# Minibinder variants against a cell wall hydrolase

The target is a cell wall hydrolase from Gammaproteobacteria.

Target sequence: MRVGRMILLCVLALLYANAADARSLRDEQQCLALAIYWEARGEGRRGMVAVGWTILNRSRSEHFPATPCAVVYQGSERSPCQFSWWCDGKSDRPRNRASWTKSLVIAAELLVDPPRDPTKGALFYHSKSIPLPWTRKRVRTARIGNHIFYR

Starting binder sequence: MSKLLGIFIIKKDPDDYEHTIVLVVEYDKKTDELELFDMIENKEVNDLEEEIKEKMKKLLKESKNGNILIVIKI

All structures and binding outcomes here are computed predictions, not laboratory measurements.

## The binder's strands and nearby loops

Round 1 swaps T to L at position 20, in a binder loop. The predicted interface is likely on a par with that of the starting design, which remains the current lead. Threonine rests against target V105; the greasier leucine also reaches target T101 and forms a backbone hydrogen bond with target R2. The binder shifts, gaining some contacts and losing another, so extra contacts alone need not signal improvement.

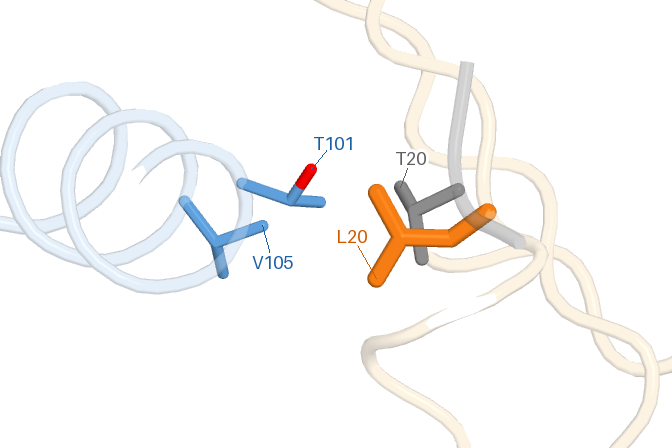
T to L at position 20, with the old side chain in gray, the new one in orange, and target T101 and V105 in blue. In every panel, a dashed line is a polar contact in that particular model; the text goes by what most predictions agree on, which may be fewer bonds.

Round 2 swaps L to F at position 69, on strand 5. Relative to the current lead, this is predicted to make an equivalent binder, and leucine stays. Leucine only grazes target V11 and V112, whereas the larger ring settles against V112. The pose moves and binder L48 leaves target V3, perhaps offsetting the gain.

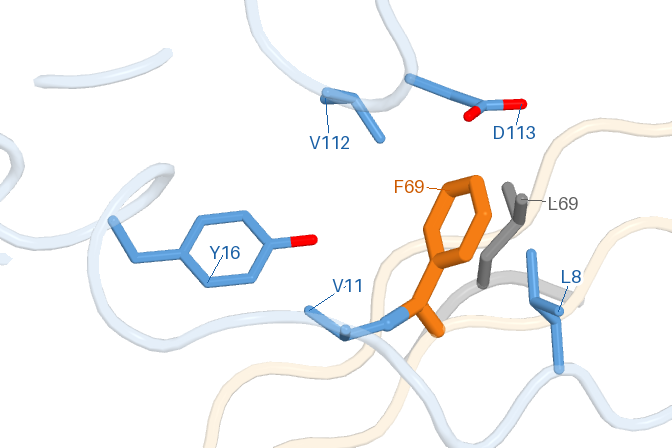
L to F at position 69 near target L8, V11 and V112, with the old binder overlaid on the new pose.

Round 3 puts F to Q at position 37, on strand 3, into the current lead, and greatly loosens predicted binding. Phenylalanine lies against target R26, while the glutamine variant has no reliable modelled placement. An aromatic face suits arginine's flat, positively charged end, and a neutral amide may be a poor substitute.

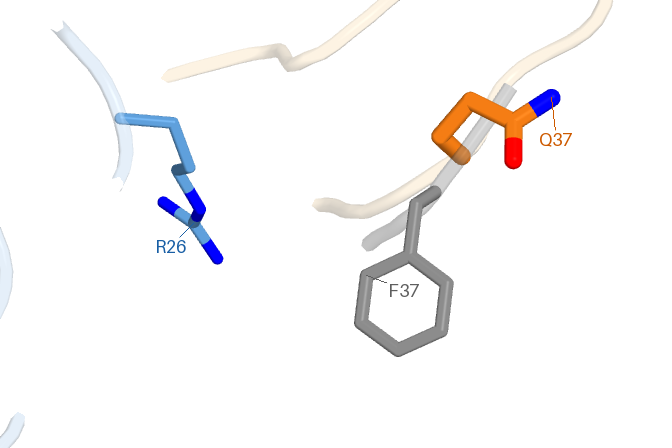
F to Q at position 37, beside target R26.

Round 4 swaps L to M at position 5, on strand 1. Predicted binding strength seems level with the current lead, so the swap is not kept. Both side chains touch target A22, and the flexible methionine also reaches target Y16. Elsewhere, binder F37 picks up target R23 as binder L48 loses target V3.

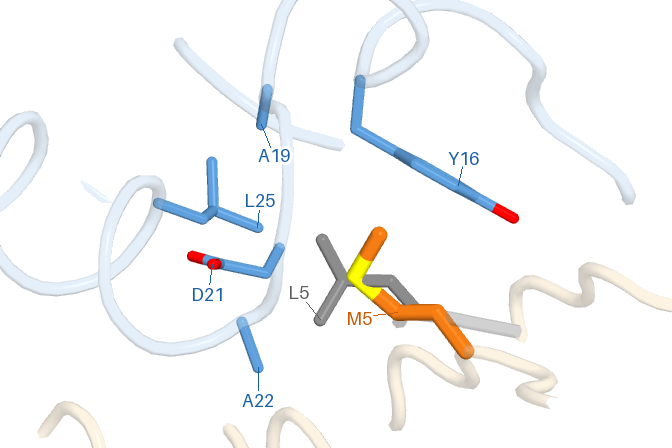
L to M at position 5, near target Y16, A22 and L25.

## Strand 3 and the loop that follows it

Round 5 swaps M to Q at position 39. Put simply, the binder is expected to stick far less tightly. This loop methionine nestles against target R26 and Q29; with glutamine, no trustworthy pose emerges. The two side chains are similar in length, which suggests that methionine's nonpolar character matters. Even polar target residues have carbon stems to pack against.

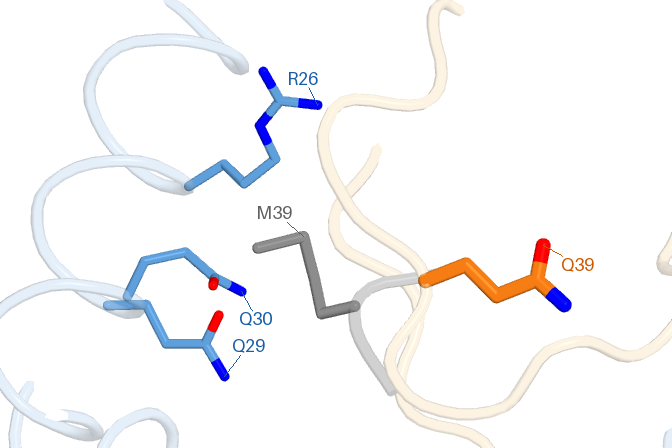
M to Q at position 39 near target R26, Q29 and Q30, with the variant overlaid on the earlier pose.

Round 6 swaps I to V at position 40, which probably leaves the binder holding much more tightly, according to the prediction. Isoleucine contacts target L104 and V105; valine, one carbon smaller, contacts target T101 and L104. The binder resettles, bringing its I7, I9 and Y17 against target A108, V105 and A98, respectively. A smaller hydrophobic branch may let it seat better along this target helix. The variant becomes the current lead.

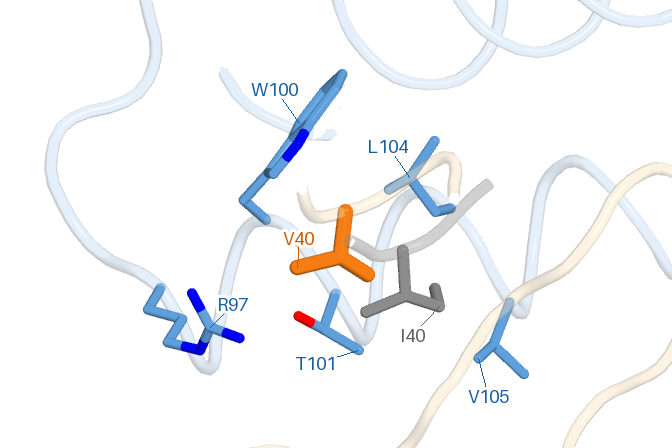
I to V at position 40, near target T101, L104 and V105.

Round 7 swaps F to P at position 37. The modelled interface is likely far worse than the current lead's. Proline hardly reaches target R26, phenylalanine's partner, and in the altered pose binder M39 loses target R26, Q29 and Q30. Proline also lacks a backbone amide hydrogen, so it may disturb the strand itself.

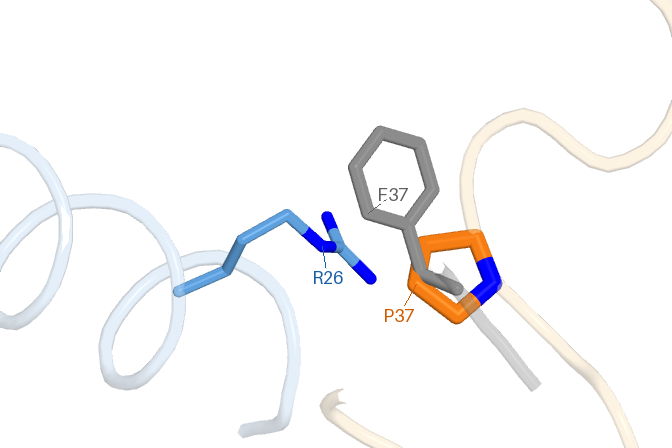
F to P at position 37, beside target R26.

## Across the face of the binder

Round 8 swaps L to I at position 5, making a binder predicted to match the current lead, which stays unchanged. Leucine here touches target A20, D21 and A22, and isoleucine retains the latter two. Taken with the methionine result, this suggests that the position accepts several hydrophobic shapes of similar size.

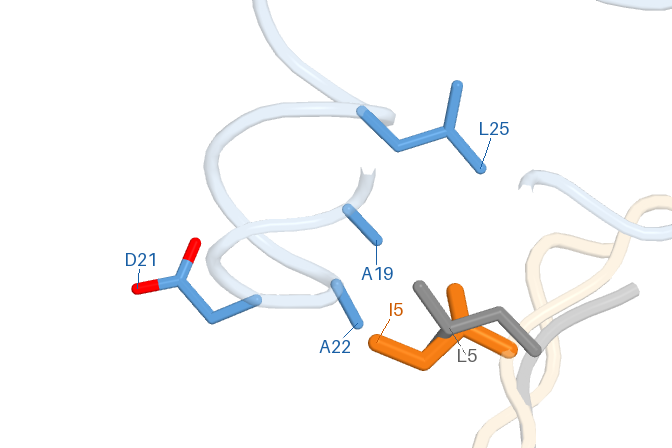
L to I at position 5 near target D21 and A22, with the old binder overlaid on the new pose.

Round 9 builds E to D at position 41 into the current lead, and sharply loosens computed binding. The loop glutamate forms a salt bridge with target R97, whereas aspartate pairs with target R26 instead. The pose changes, and binder I7 comes off target L25 and A108. Since the charge is the same, glutamate's extra reach may be what counts.

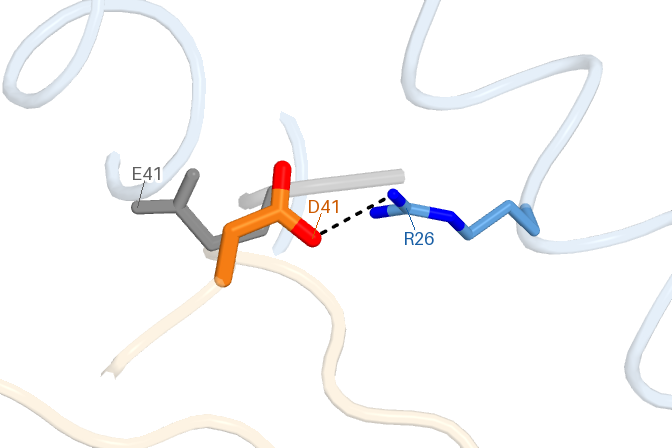
E to D at position 41 near target R26, with the old binder overlaid on the new pose.

Round 10 swaps F to Y at position 37. Predicted binding strength seems lower than for the current lead. Tyrosine keeps the contact with target R26 and adds target A22 and R23. However, binder M39 loses target Q29, and the bridge from binder E41 to target R97 breaks. Accommodating the hydroxyl may shift the binder at the neighboring loop's expense.

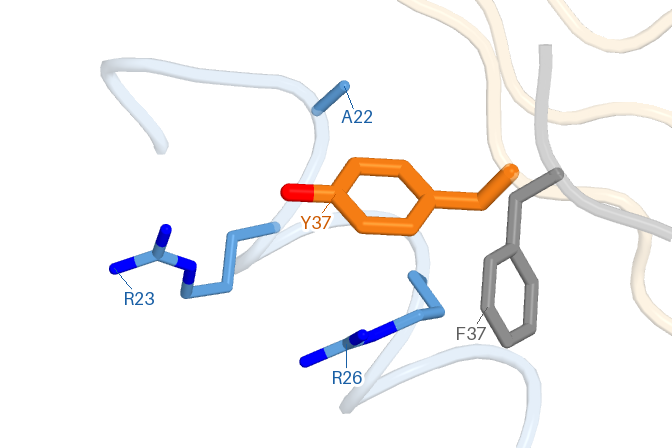
F to Y at position 37, near target A22, R23 and R26.

Round 11 swaps F to A at position 37. In plain terms, the binder is predicted to stick much less tightly. A lone methyl replaces the ring that covers target R26, and no dependable pose results. This supports the inference that R26 needs a substantial partner.

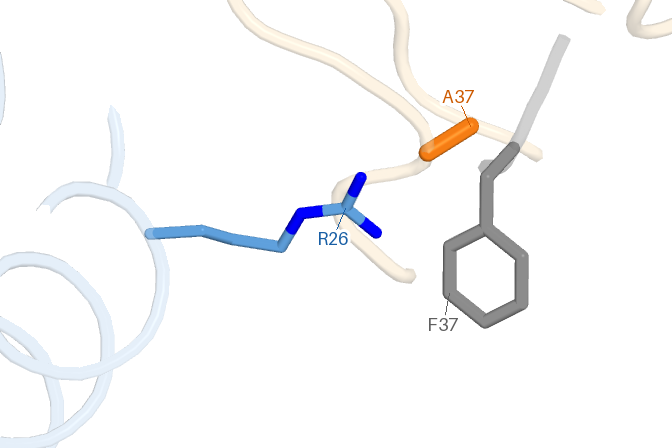
F to A at position 37, beside target R26.

Round 12 swaps V to G at position 40, which probably leaves the modelled grip far weaker. Valine fits against target T101 and L104, while glycine scarcely brushes L104, and binder E41 loses its bridge to target R97. Isoleucine may be too bulky here, but having no side chain removes the packing and could make the loop too flexible.

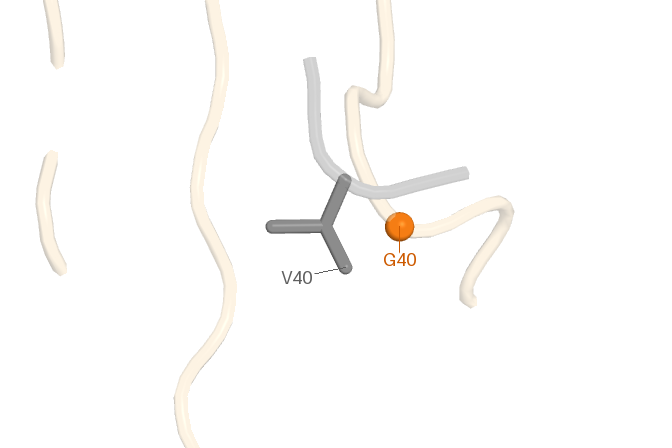
V to G at position 40, with the old binder overlaid on the new pose and no target residue close enough to draw.

Round 13 swaps Y to W at position 17, in a loop. The predicted interface is likely much poorer than the current lead's. Both rings touch target A98, T101, K102 and V105, so the local contacts do not explain the drop. The bulkier tryptophan may act by displacing the binder, whose I7 loses target L25 and V112.

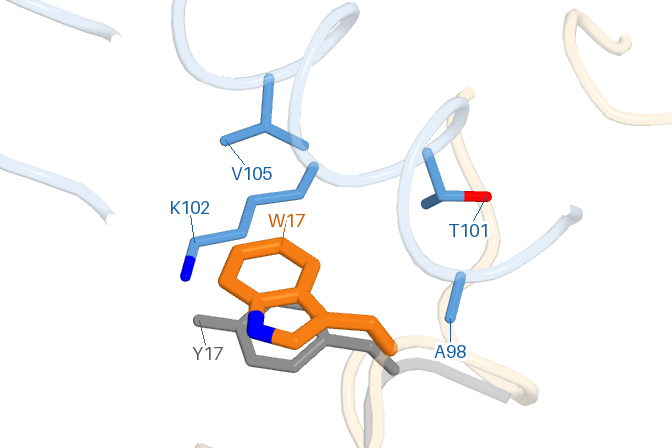
Y to W at position 17 near target A98, T101, K102 and V105, with the old binder overlaid on the new pose.

Round 14 swaps F to E at position 37, making a poorer predicted binder than the current lead. Glutamate still lies against target R26 and adds a salt bridge to it, but binder V24 loses target A22 and L25, and binder I7 loses target V112. A ring or a negative charge can each engage arginine, which may be why tyrosine and glutamate cost less than glutamine, proline or alanine.

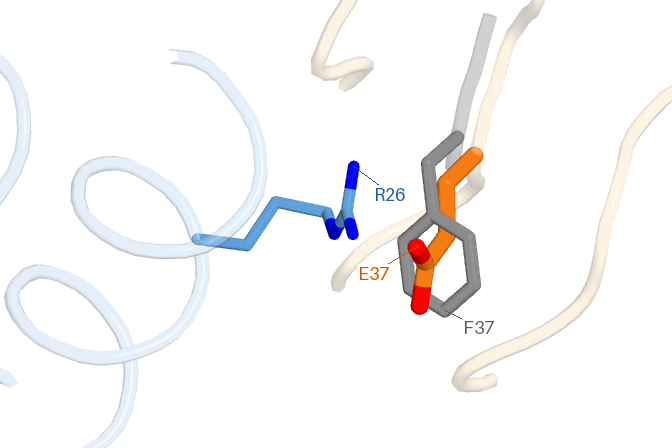
F to E at position 37, beside target R26.

Round 15 introduces E to S at position 18 into the current lead, and is predicted to loosen binding severely. This loop glutamate only skims target R97 and A98, yet the serine variant cannot be placed with confidence. The contacts offer little explanation, though losing a negative charge near R97 could contribute.

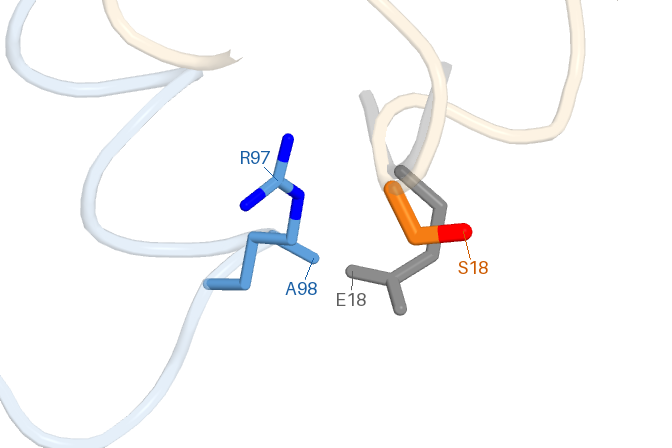
E to S at position 18 near target R97 and A98, with the variant overlaid on the earlier pose.

## Strand 5 and the loop before it

Round 16 swaps N to I at position 67. Computed binding strength seems higher than for the current lead. The loop asparagine makes only glancing contact with target L25 and V112, whereas isoleucine sits against both, plausibly a better match for these nonpolar residues. As the pose adjusts, binder E18 gains target A98 and binder L69 gains target A108. This variant, which retains binder V40, becomes the current lead.

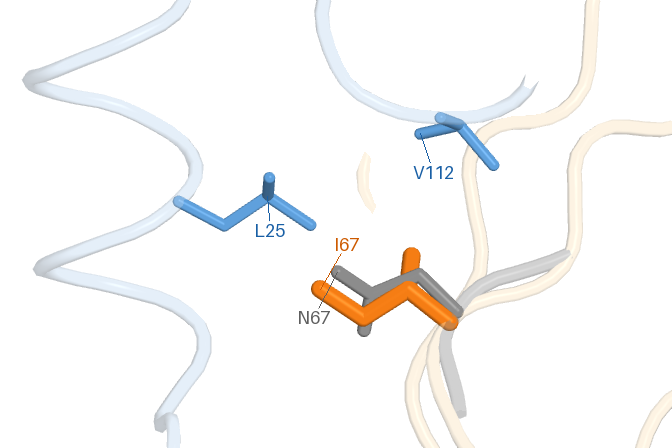
N to I at position 67, near target L25 and V112.

Round 17 again swaps L to F at position 69. Put simply, the binder is expected to stick far less tightly than the current lead. Either side chain touches target A108, E109 and V112, but with phenylalanine, binder I67 loses target L25 and binder E18 loses target A98. The same swap is neutral in round 2, where leucine hardly meets the target. With the position now well packed, a ring may crowd it.

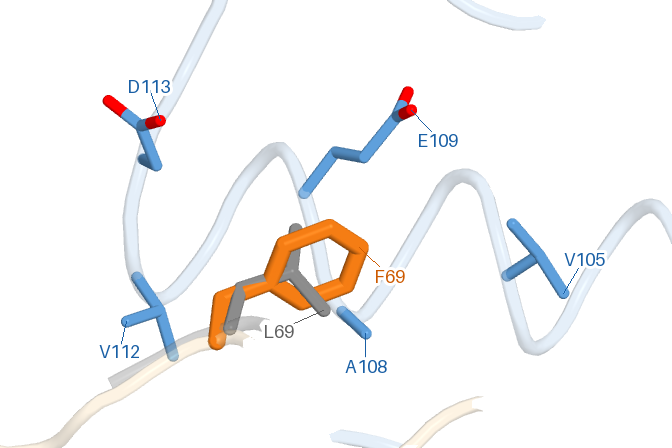
L to F at position 69, near target A108, E109 and V112.

## The interface as a whole

The best design of the series comes from round 16 and carries I to V at position 40 and N to I at position 67. Its interface is modelled with confidence, and it is predicted to bind far better than the starting design.

Final binder sequence: MSKLLGIFIIKKDPDDYEHTIVLVVEYDKKTDELELFDMVENKEVNDLEEEIKEKMKKLLKESKNGIILIVIKI

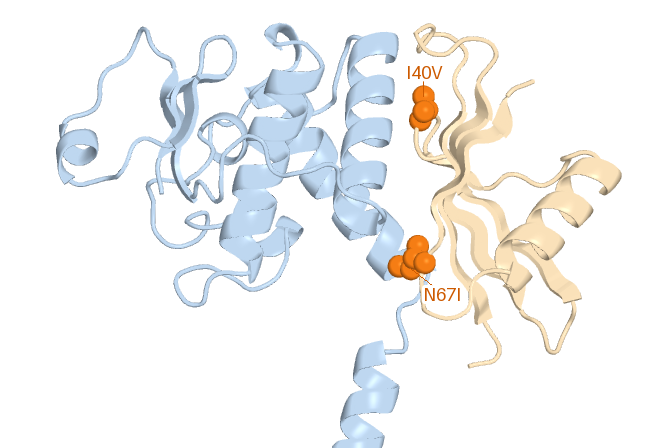
The whole final complex, with the target in pale blue, the binder in pale orange, and the changed side chains, V40 and I67, as orange spheres.

The predictions favor nonpolar side chains of closely matched size along the target helix that includes T101 through V112. On the binder, that means a small branched valine at 40 against target T101 and L104, isoleucine at 67 across target L25 and V112, and leucine at 69 beside target A108. Tyrosine is preferred to tryptophan at binder position 17.

Around target R26, they favor phenylalanine at binder position 37 and methionine at 39. Near target R97, they favor binder glutamates at 41, for a salt bridge, and at 18, whose role is less clear. Binder position 5 is more forgiving, accepting leucine, isoleucine or methionine.

The predictions argue against replacing the ring at binder position 37, making 39 polar, stripping 40 to glycine, shortening 41, neutralizing 18, or adding bulk at 17 or an already packed 69. A new contact is best judged together with what happens to the rest of the interface.